Redesigning a minibinder against a Leptospira MazG domain

The target is the MazG nucleotide pyrophosphohydrolase domain protein from Leptospira weilii.

Target sequence: MIPNEVFEKIILERIRQESLREEGKFKYTAATPCLREELKLSILVEEVGEVAKCLNESQHGTHALEKELIQIMAVCLAWLESDSFR

Starting minibinder sequence: QFRNRNTLRRVVRYPARRLRRAAGQKDEREASRELRRIVDSAITYLGVIVGSEDPEAFREFESRARRALDSKDPREGMRRFRRALLELLRRVA

Predicted starting complex, target first:
Amino acid sequence: MIPNEVFEKIILERIRQESLREEGKFKYTAATPCLREELKLSILVEEVGEVAKCLNESQHGTHALEKELIQIMAVCLAWLESDSFR
Amino acid sequence: QFRNRNTLRRVVRYPARRLRRAAGQKDEREASRELRRIVDSAITYLGVIVGSEDPEAFREFESRARRALDSKDPREGMRRFRRALLELLRRVA
């Protein structure tokens, strides 16, 4: 019943990922200006792969699975904020 | 009292960083466009973080932030928006 907690986690993860780009640990995020749509899809698919890895390594229904799903949502949020939709 | 002041501080740092980058933009039209994007994003994010816990503080922030977009000089708009962010942080402490 607490609706905002999940959205808070998504927003914080979105900001964390952008900070990693600013620190040079990522070359880009899905929000990076002029990034090809195919590269944004590649970023998203990589995160989906982390969910699959989590499930294959017996991390079912845990904080680890939630964390990977939040990362997927943060990539989607970055893409929706990007110049693709402006 | 706000549930997690550290969360608010972290979310506010993002538009603040974007403002610093936008302040280096020499093209006034691009600076204005970037300011609008920063303000819209911040209103969305802070509406989620603050809006349920202190709706009045959020409405005051939103009003100040949108008035910053009325500035003819985008640098003045950036200063006003930064002030709105700081006031929100002070209010919620």
């Amino acid at each position: 019943m607490i609706p905002n907690e999940v959205f808070e986690k998504i927003i914080l993860e979105r900001i964390r990922q952008e900070s990693l780009r600013e620190e040079g640990k990522f070359k880009y995020t899905a929000a990076t200006p002029c990034l090809r749509e195919e590269l944004k899809l590649s970023i998203l698919v990589e995160e989906v792969g982390e969910v699959a890895k989590c499930l294959n390594e017996s991390q079912h229904g845990t904080h680890a699975l939630e964390k990977e799903l939040i990362q997927i949502m943060a990539v989607c949020l970055a893409w929706l904020e990007s110049d693709s939709f402006r | 009292q706000f549930r997690n002041r550290n969360t608010l501080r972290r979310v506010v740092r993002y538009p603040a960083r974007r403002l610093r980058r936008a302040a280096g933009q020499k093209d006034e039209r691009e600076a204005s466009r970037e300011l609008r994007r920063i303000v819209d994003s911040a209103i969305t994010y802070l509406g989620v973080i603050v809006g349920s816990e202190d709706p009045e503080a959020f409405r005051e922030f939103e009003s100040r932030a949108r008035r910053a977009l009325d500035s003819k000089d985008p640098r003045e708009g950036m200063r006003r928006f930064r002030r709105a962010l700081l006031e929100l942080l002070r209010r919620v402490a």

Every structure and every effect on binding described here was predicted by computer rather than measured.

The first design made the replacements R3T/R17P/V48A in the starting binder. R3, in a loop, had no lasting contact with the target. R17, in the first helix, formed a hydrogen bond with target S19 and a salt bridge with target E22, while V48, in the second helix, rested against target F7 and I11. Predicted binding was greatly reduced, and the binder could not be placed reliably. Proline removes the charge and tends to disrupt a helix, and alanine covers less hydrophobic surface than valine, but their separate effects could not be told apart.

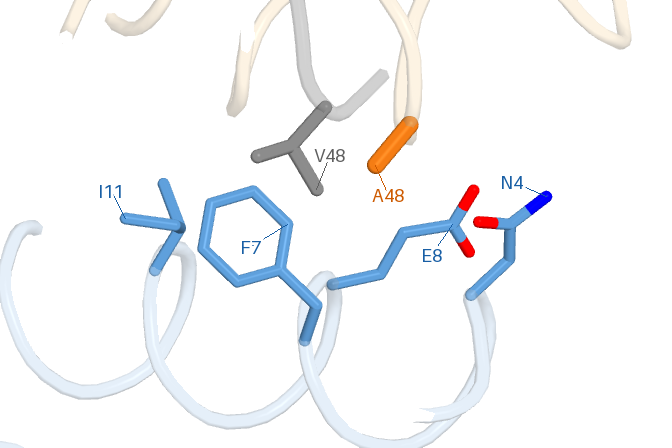
V48A beside target N4, F7, E8 and I11, with the old side chain in gray, the new one in orange and target residues in blue. These views use one predicted model apiece and draw its polar contacts as dashes; the text follows the consensus of the predictions, so the two can differ.

V48L, also made from the starting binder, changed only the valine lying against target F7 and I11. Predicted affinity was lower, and no dependable binding arrangement emerged. Leucine is also hydrophobic but is longer and branches farther from the backbone, so this spot may be selective for shape.

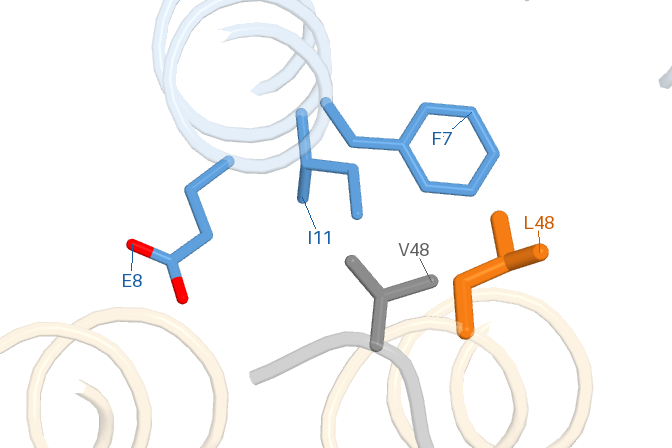
V48L with target F7, E8 and I11.

S52N replaced a second-helix serine that hydrogen-bonded to target N4. Predicted binding was essentially unchanged. Asparagine kept the bond, suggesting that either small polar side chain can serve here. Elsewhere, binder R21 came close to the like-charged R21 of the target. The starting binder remained the best design so far.

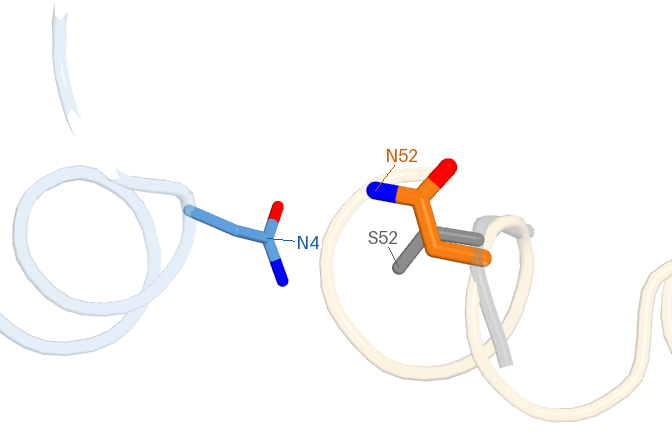
S52N with target N4.

R10I replaced an arginine in the first helix that leaned against target L12. Predicted affinity was much higher. Isoleucine kept the contact with L12 and also reached target I15. A branched hydrocarbon probably suits these nonpolar neighbors better than a long, flexible side chain whose charged tip prefers water. This became the best design so far, and I10 was carried forward.

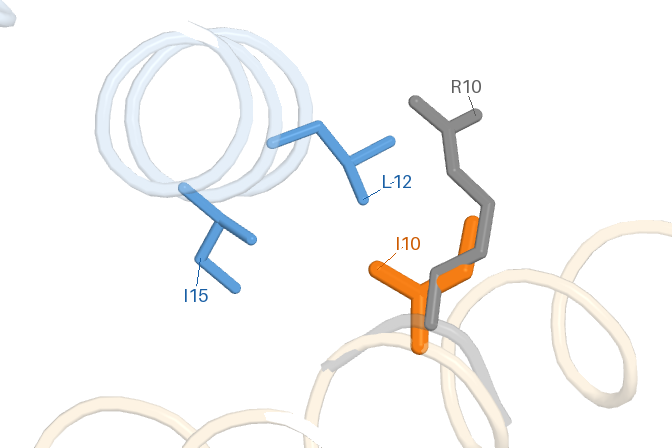
R10I with target L12 and I15.

The next design added Y14H/R17K/I49Y. Binder Y14 lay against target I15 and E18, R17 bonded with target S19 and E22, and I49 touched target E8. Predicted binding fell sharply, leaving the binder's position uncertain. Histidine offers a smaller, more polar ring, lysine keeps arginine's charge with fewer hydrogen-bonding options, and tyrosine needs more room than isoleucine. Any of these could have contributed, and none was kept.

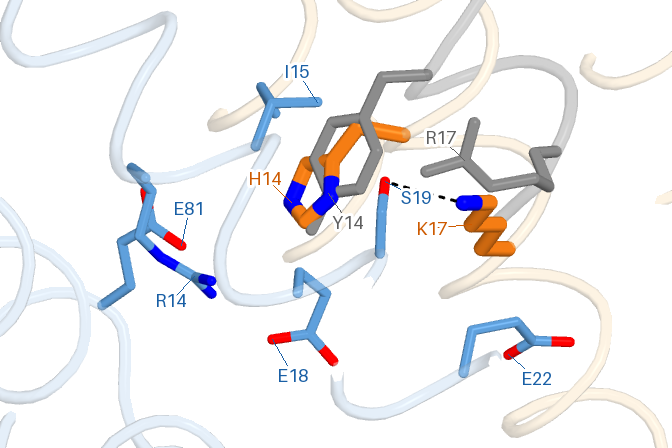
Y14H and R17K with target R14, I15, E18, S19, E22 and E81.

R37N changed a second-helix arginine that only grazed target R86. Predicted affinity stayed about level. The asparagine brushed target E81 instead. Removing a positive charge near another might have been expected to help, but these contacts were apparently too marginal to matter. The R10I binder stayed in place.

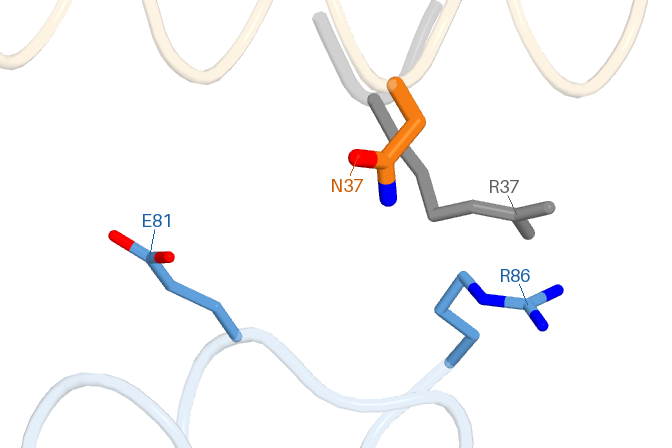
R37N with target E81 and R86.

Q25E altered a binder loop residue that had no regular partner on the target. There was no real change in predicted binding, and the replacement was not retained. Glutamate also stayed clear of the target, so its charge presumably had little to act on.

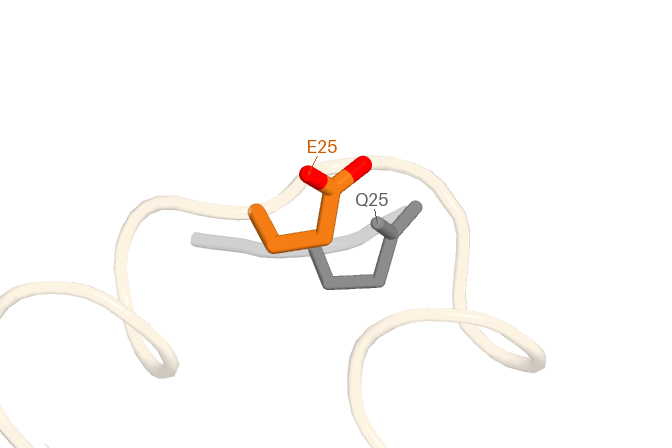
Q25E, with no target residue near enough to be shown.

T7S replaced a first-helix threonine that sat against target L12. This design had lower predicted affinity than the best design so far. Serine still touched L12, while binder I49 picked up target I11 and binder R37 approached the like-charged target R86. Serine lacks threonine's methyl group, which may have made for a poorer fit against the leucine.

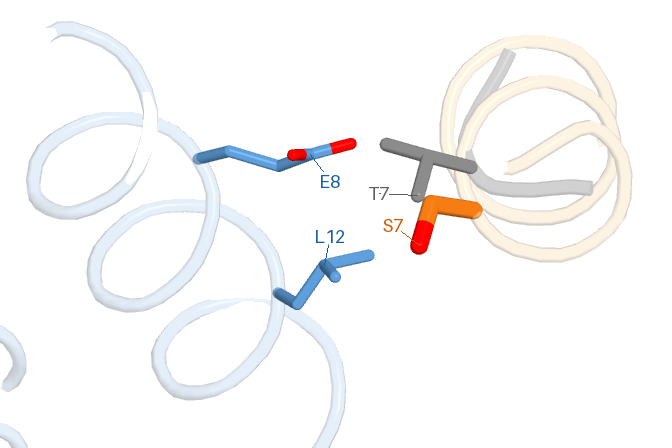
T7S with target E8 and L12.

T7S/R21V/R37Y combined that serine with two arginine replacements. T7 touched target L12, and R37 skimmed target R86. Binder R21, in the first helix, lay near the target's own R21 and formed a salt bridge with target E22. Predicted binding was severely reduced, and the model gave no trustworthy complex. The drop exceeded that from T7S alone, so losing the salt bridge or adding a bulky ring at position 37 may have done further harm.

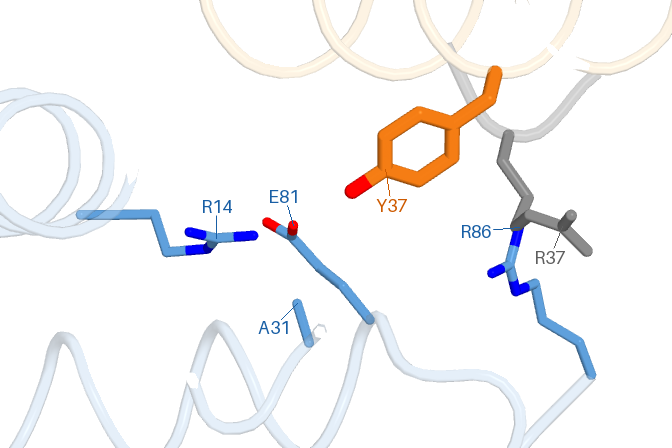
R37Y with target R14, A31, E81 and R86.

E53D shortened an acidic residue in the binder's second helix that made no consistent target contact. Predicted affinity was much the same. Aspartate found no partner either, as might be expected of a conservative change outside the contact surface. The binder carrying only R10I was still the best design so far.

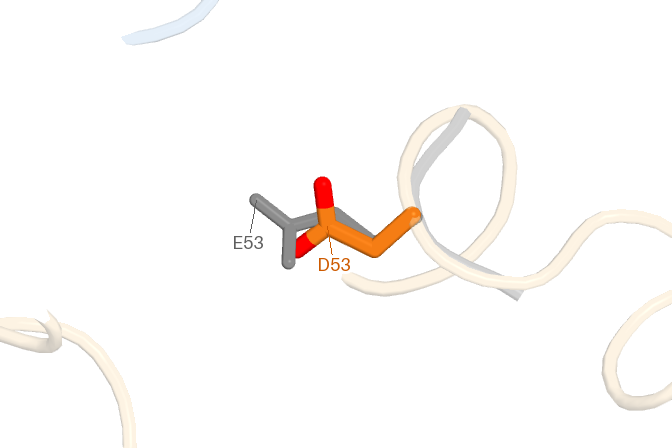
E53D, with no target residue within drawing range.

V11L enlarged a first-helix valine that, in this background, lightly touched target I11, L12 and I15. A large reduction in predicted binding followed. Leucine made only faint contact with I11 and I15, and binder V48 lost a backbone hydrogen bond to target N4. The longer side chain may have nudged the binder out of its seat, which would mean that even a lightly contacting residue can have little room to grow.

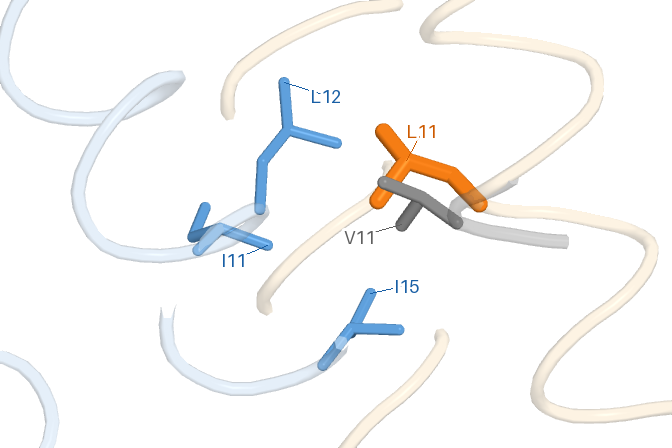
V11L with target I11, L12 and I15.

I10Y put an aromatic ring in place of the isoleucine nestled against target L12 and I15. Predicted affinity was far lower. Tyrosine touched the same residues, so the contacts alone did not explain the loss. Given that arginine had also fared worse here, the site seemed to prefer a compact aliphatic side chain to a large one with a polar end. I10 was retained.

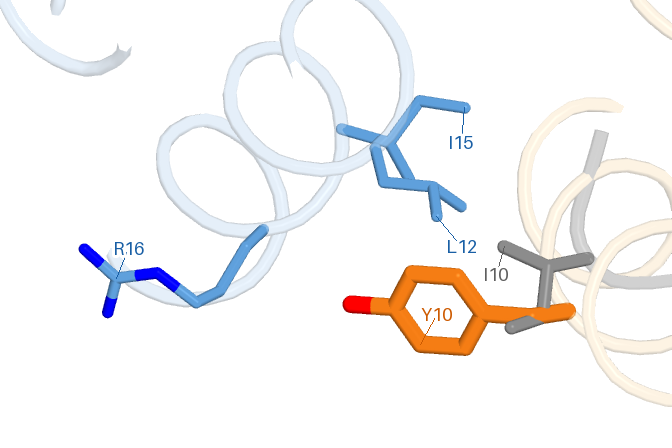
I10Y with target L12, I15 and R16.

In R3Q/Y45M/V48P, the loop residue R3 had been making glancing contact with target E5 and E8. Y45, in the second helix, lay against target I11, I15, L77 and E81 and hydrogen-bonded to E81. V48 touched target F7 and I11, with its backbone bonded to target N4. Predicted binding was heavily reduced. The binder shifted, and its T7 now met target E8. Q3 had no persistent contact, M45 kept only I11, and P48 kept only F7. Methionine cannot supply tyrosine's ring or hydroxyl, and proline can distort a helix, so both were plausible causes, though neither was tested alone.

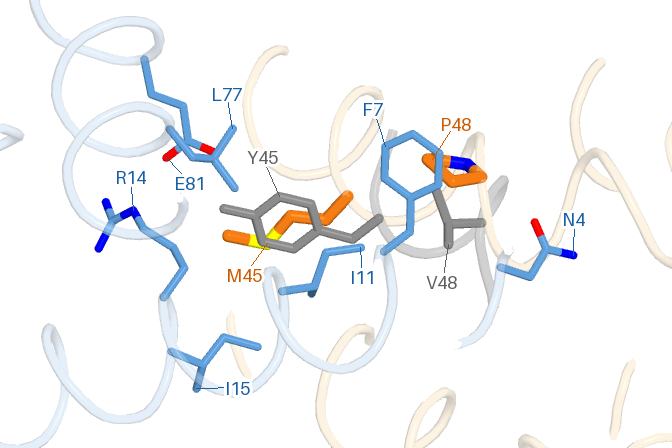
Y45M and V48P with target N4, F7, I11, R14, I15, L77 and E81.

F2V/R37N/S41D was likewise built on the R10I binder. F2, in a loop, had no stable target contact, while in the second helix R37 grazed target R86 and S41 grazed target E81. Predicted binding was greatly improved. D41 formed a salt bridge with R86, although it also sat against the like-charged E81. N37 settled against R86, binder V48 gained contact with target E8, and V2 stayed away from the target.

Since R37N alone had made little difference, the new salt bridge was an attractive explanation, perhaps helped by the removal of a competing arginine nearby. However, neither S41D nor F2V was tried separately, so the gain belonged to the set. All three replacements were carried forward into the new best design so far.

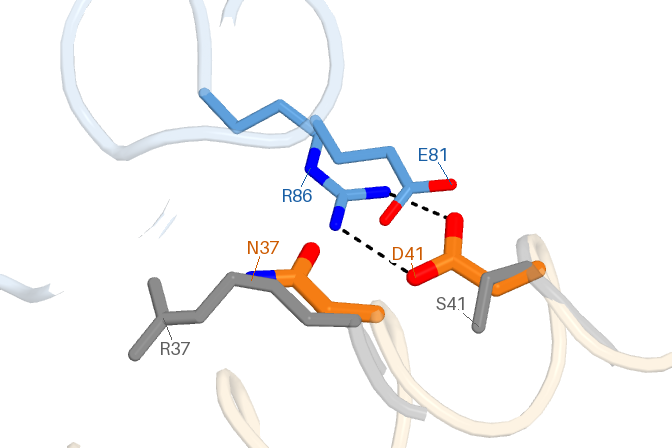
S41D and R37N with target E81 and R86.

Y14E replaced the first-helix tyrosine that lay across target I15 and E18. Predicted affinity dropped steeply, and the binder had no well-defined placement. Glutamate would cover I15 poorly and bring a negative charge near E18, and both effects probably worked against it. Y14 was kept.

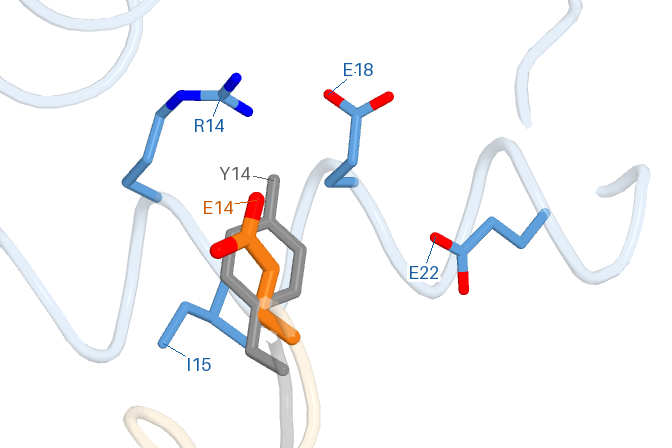
Y14E, laid onto the earlier design's pose, with target R14, I15, E18 and E22.

T7S was then tried in the updated binder, where T7 still rested on target L12. Predicted binding was reduced. Serine kept the L12 contact and added a hydrogen bond to target E8, but that bond apparently did not make up for the missing methyl group. Threonine was thus preferred in both backgrounds.

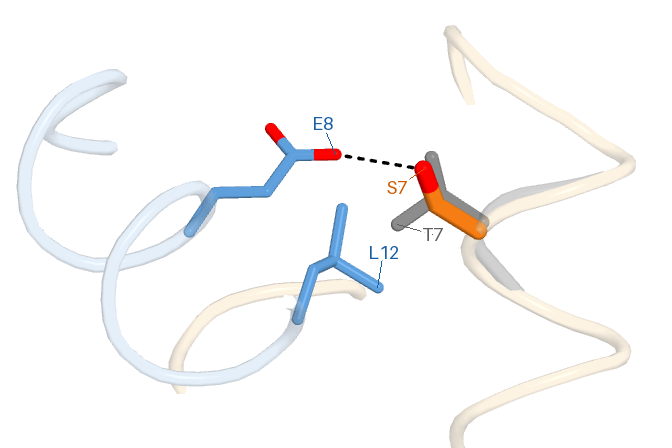
T7S in the updated binder, with target E8 and L12.

The best design overall carried F2V/R10I/R37N/S41D. Its predicted affinity was much higher than that of the starting binder, and its interface was modelled with confidence.

Final minibinder sequence: QVRNRNTLRIVVRYPARRLRRAAGQKDEREASRELRNIVDDAITYLGVIVGSEDPEAFREFESRARRALDSKDPREGMRRFRRALLELLRRVA

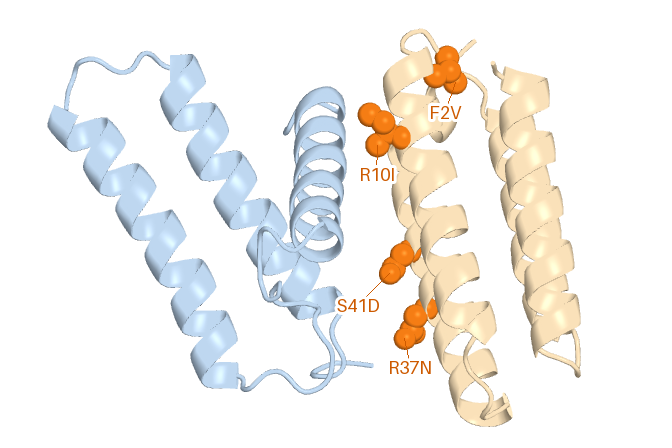
The whole final complex, with the target in pale blue, the binder in pale orange and the side chains that differ from the start as orange spheres.

Against this target, the predictions favor a closely fitted cover for the hydrophobic residues F7, I11, L12 and I15. On the binder's first helix, that means threonine at 7, isoleucine at 10, valine at 11 and tyrosine at 14. On the second, it means valine at 48 and tyrosine at 45, which also reaches target L77 and hydrogen-bonds to target E81, with I49 alongside against target E8.

Around this patch, the predictions favor binder arginines at 17 and 21 facing target E22, and aspartate at 41 with asparagine at 37 facing target R86. Support for these choices, as for Y45 and I49, comes from modelled contacts and combined replacements, so it is less direct. Binder positions 25, 52 and 53 tolerated conservative changes without benefit. The predictions argue against leucine at 11 or 48, a large polar-ended residue at 10, serine at 7, an acid at 14 and, more tentatively, proline within either contacting helix.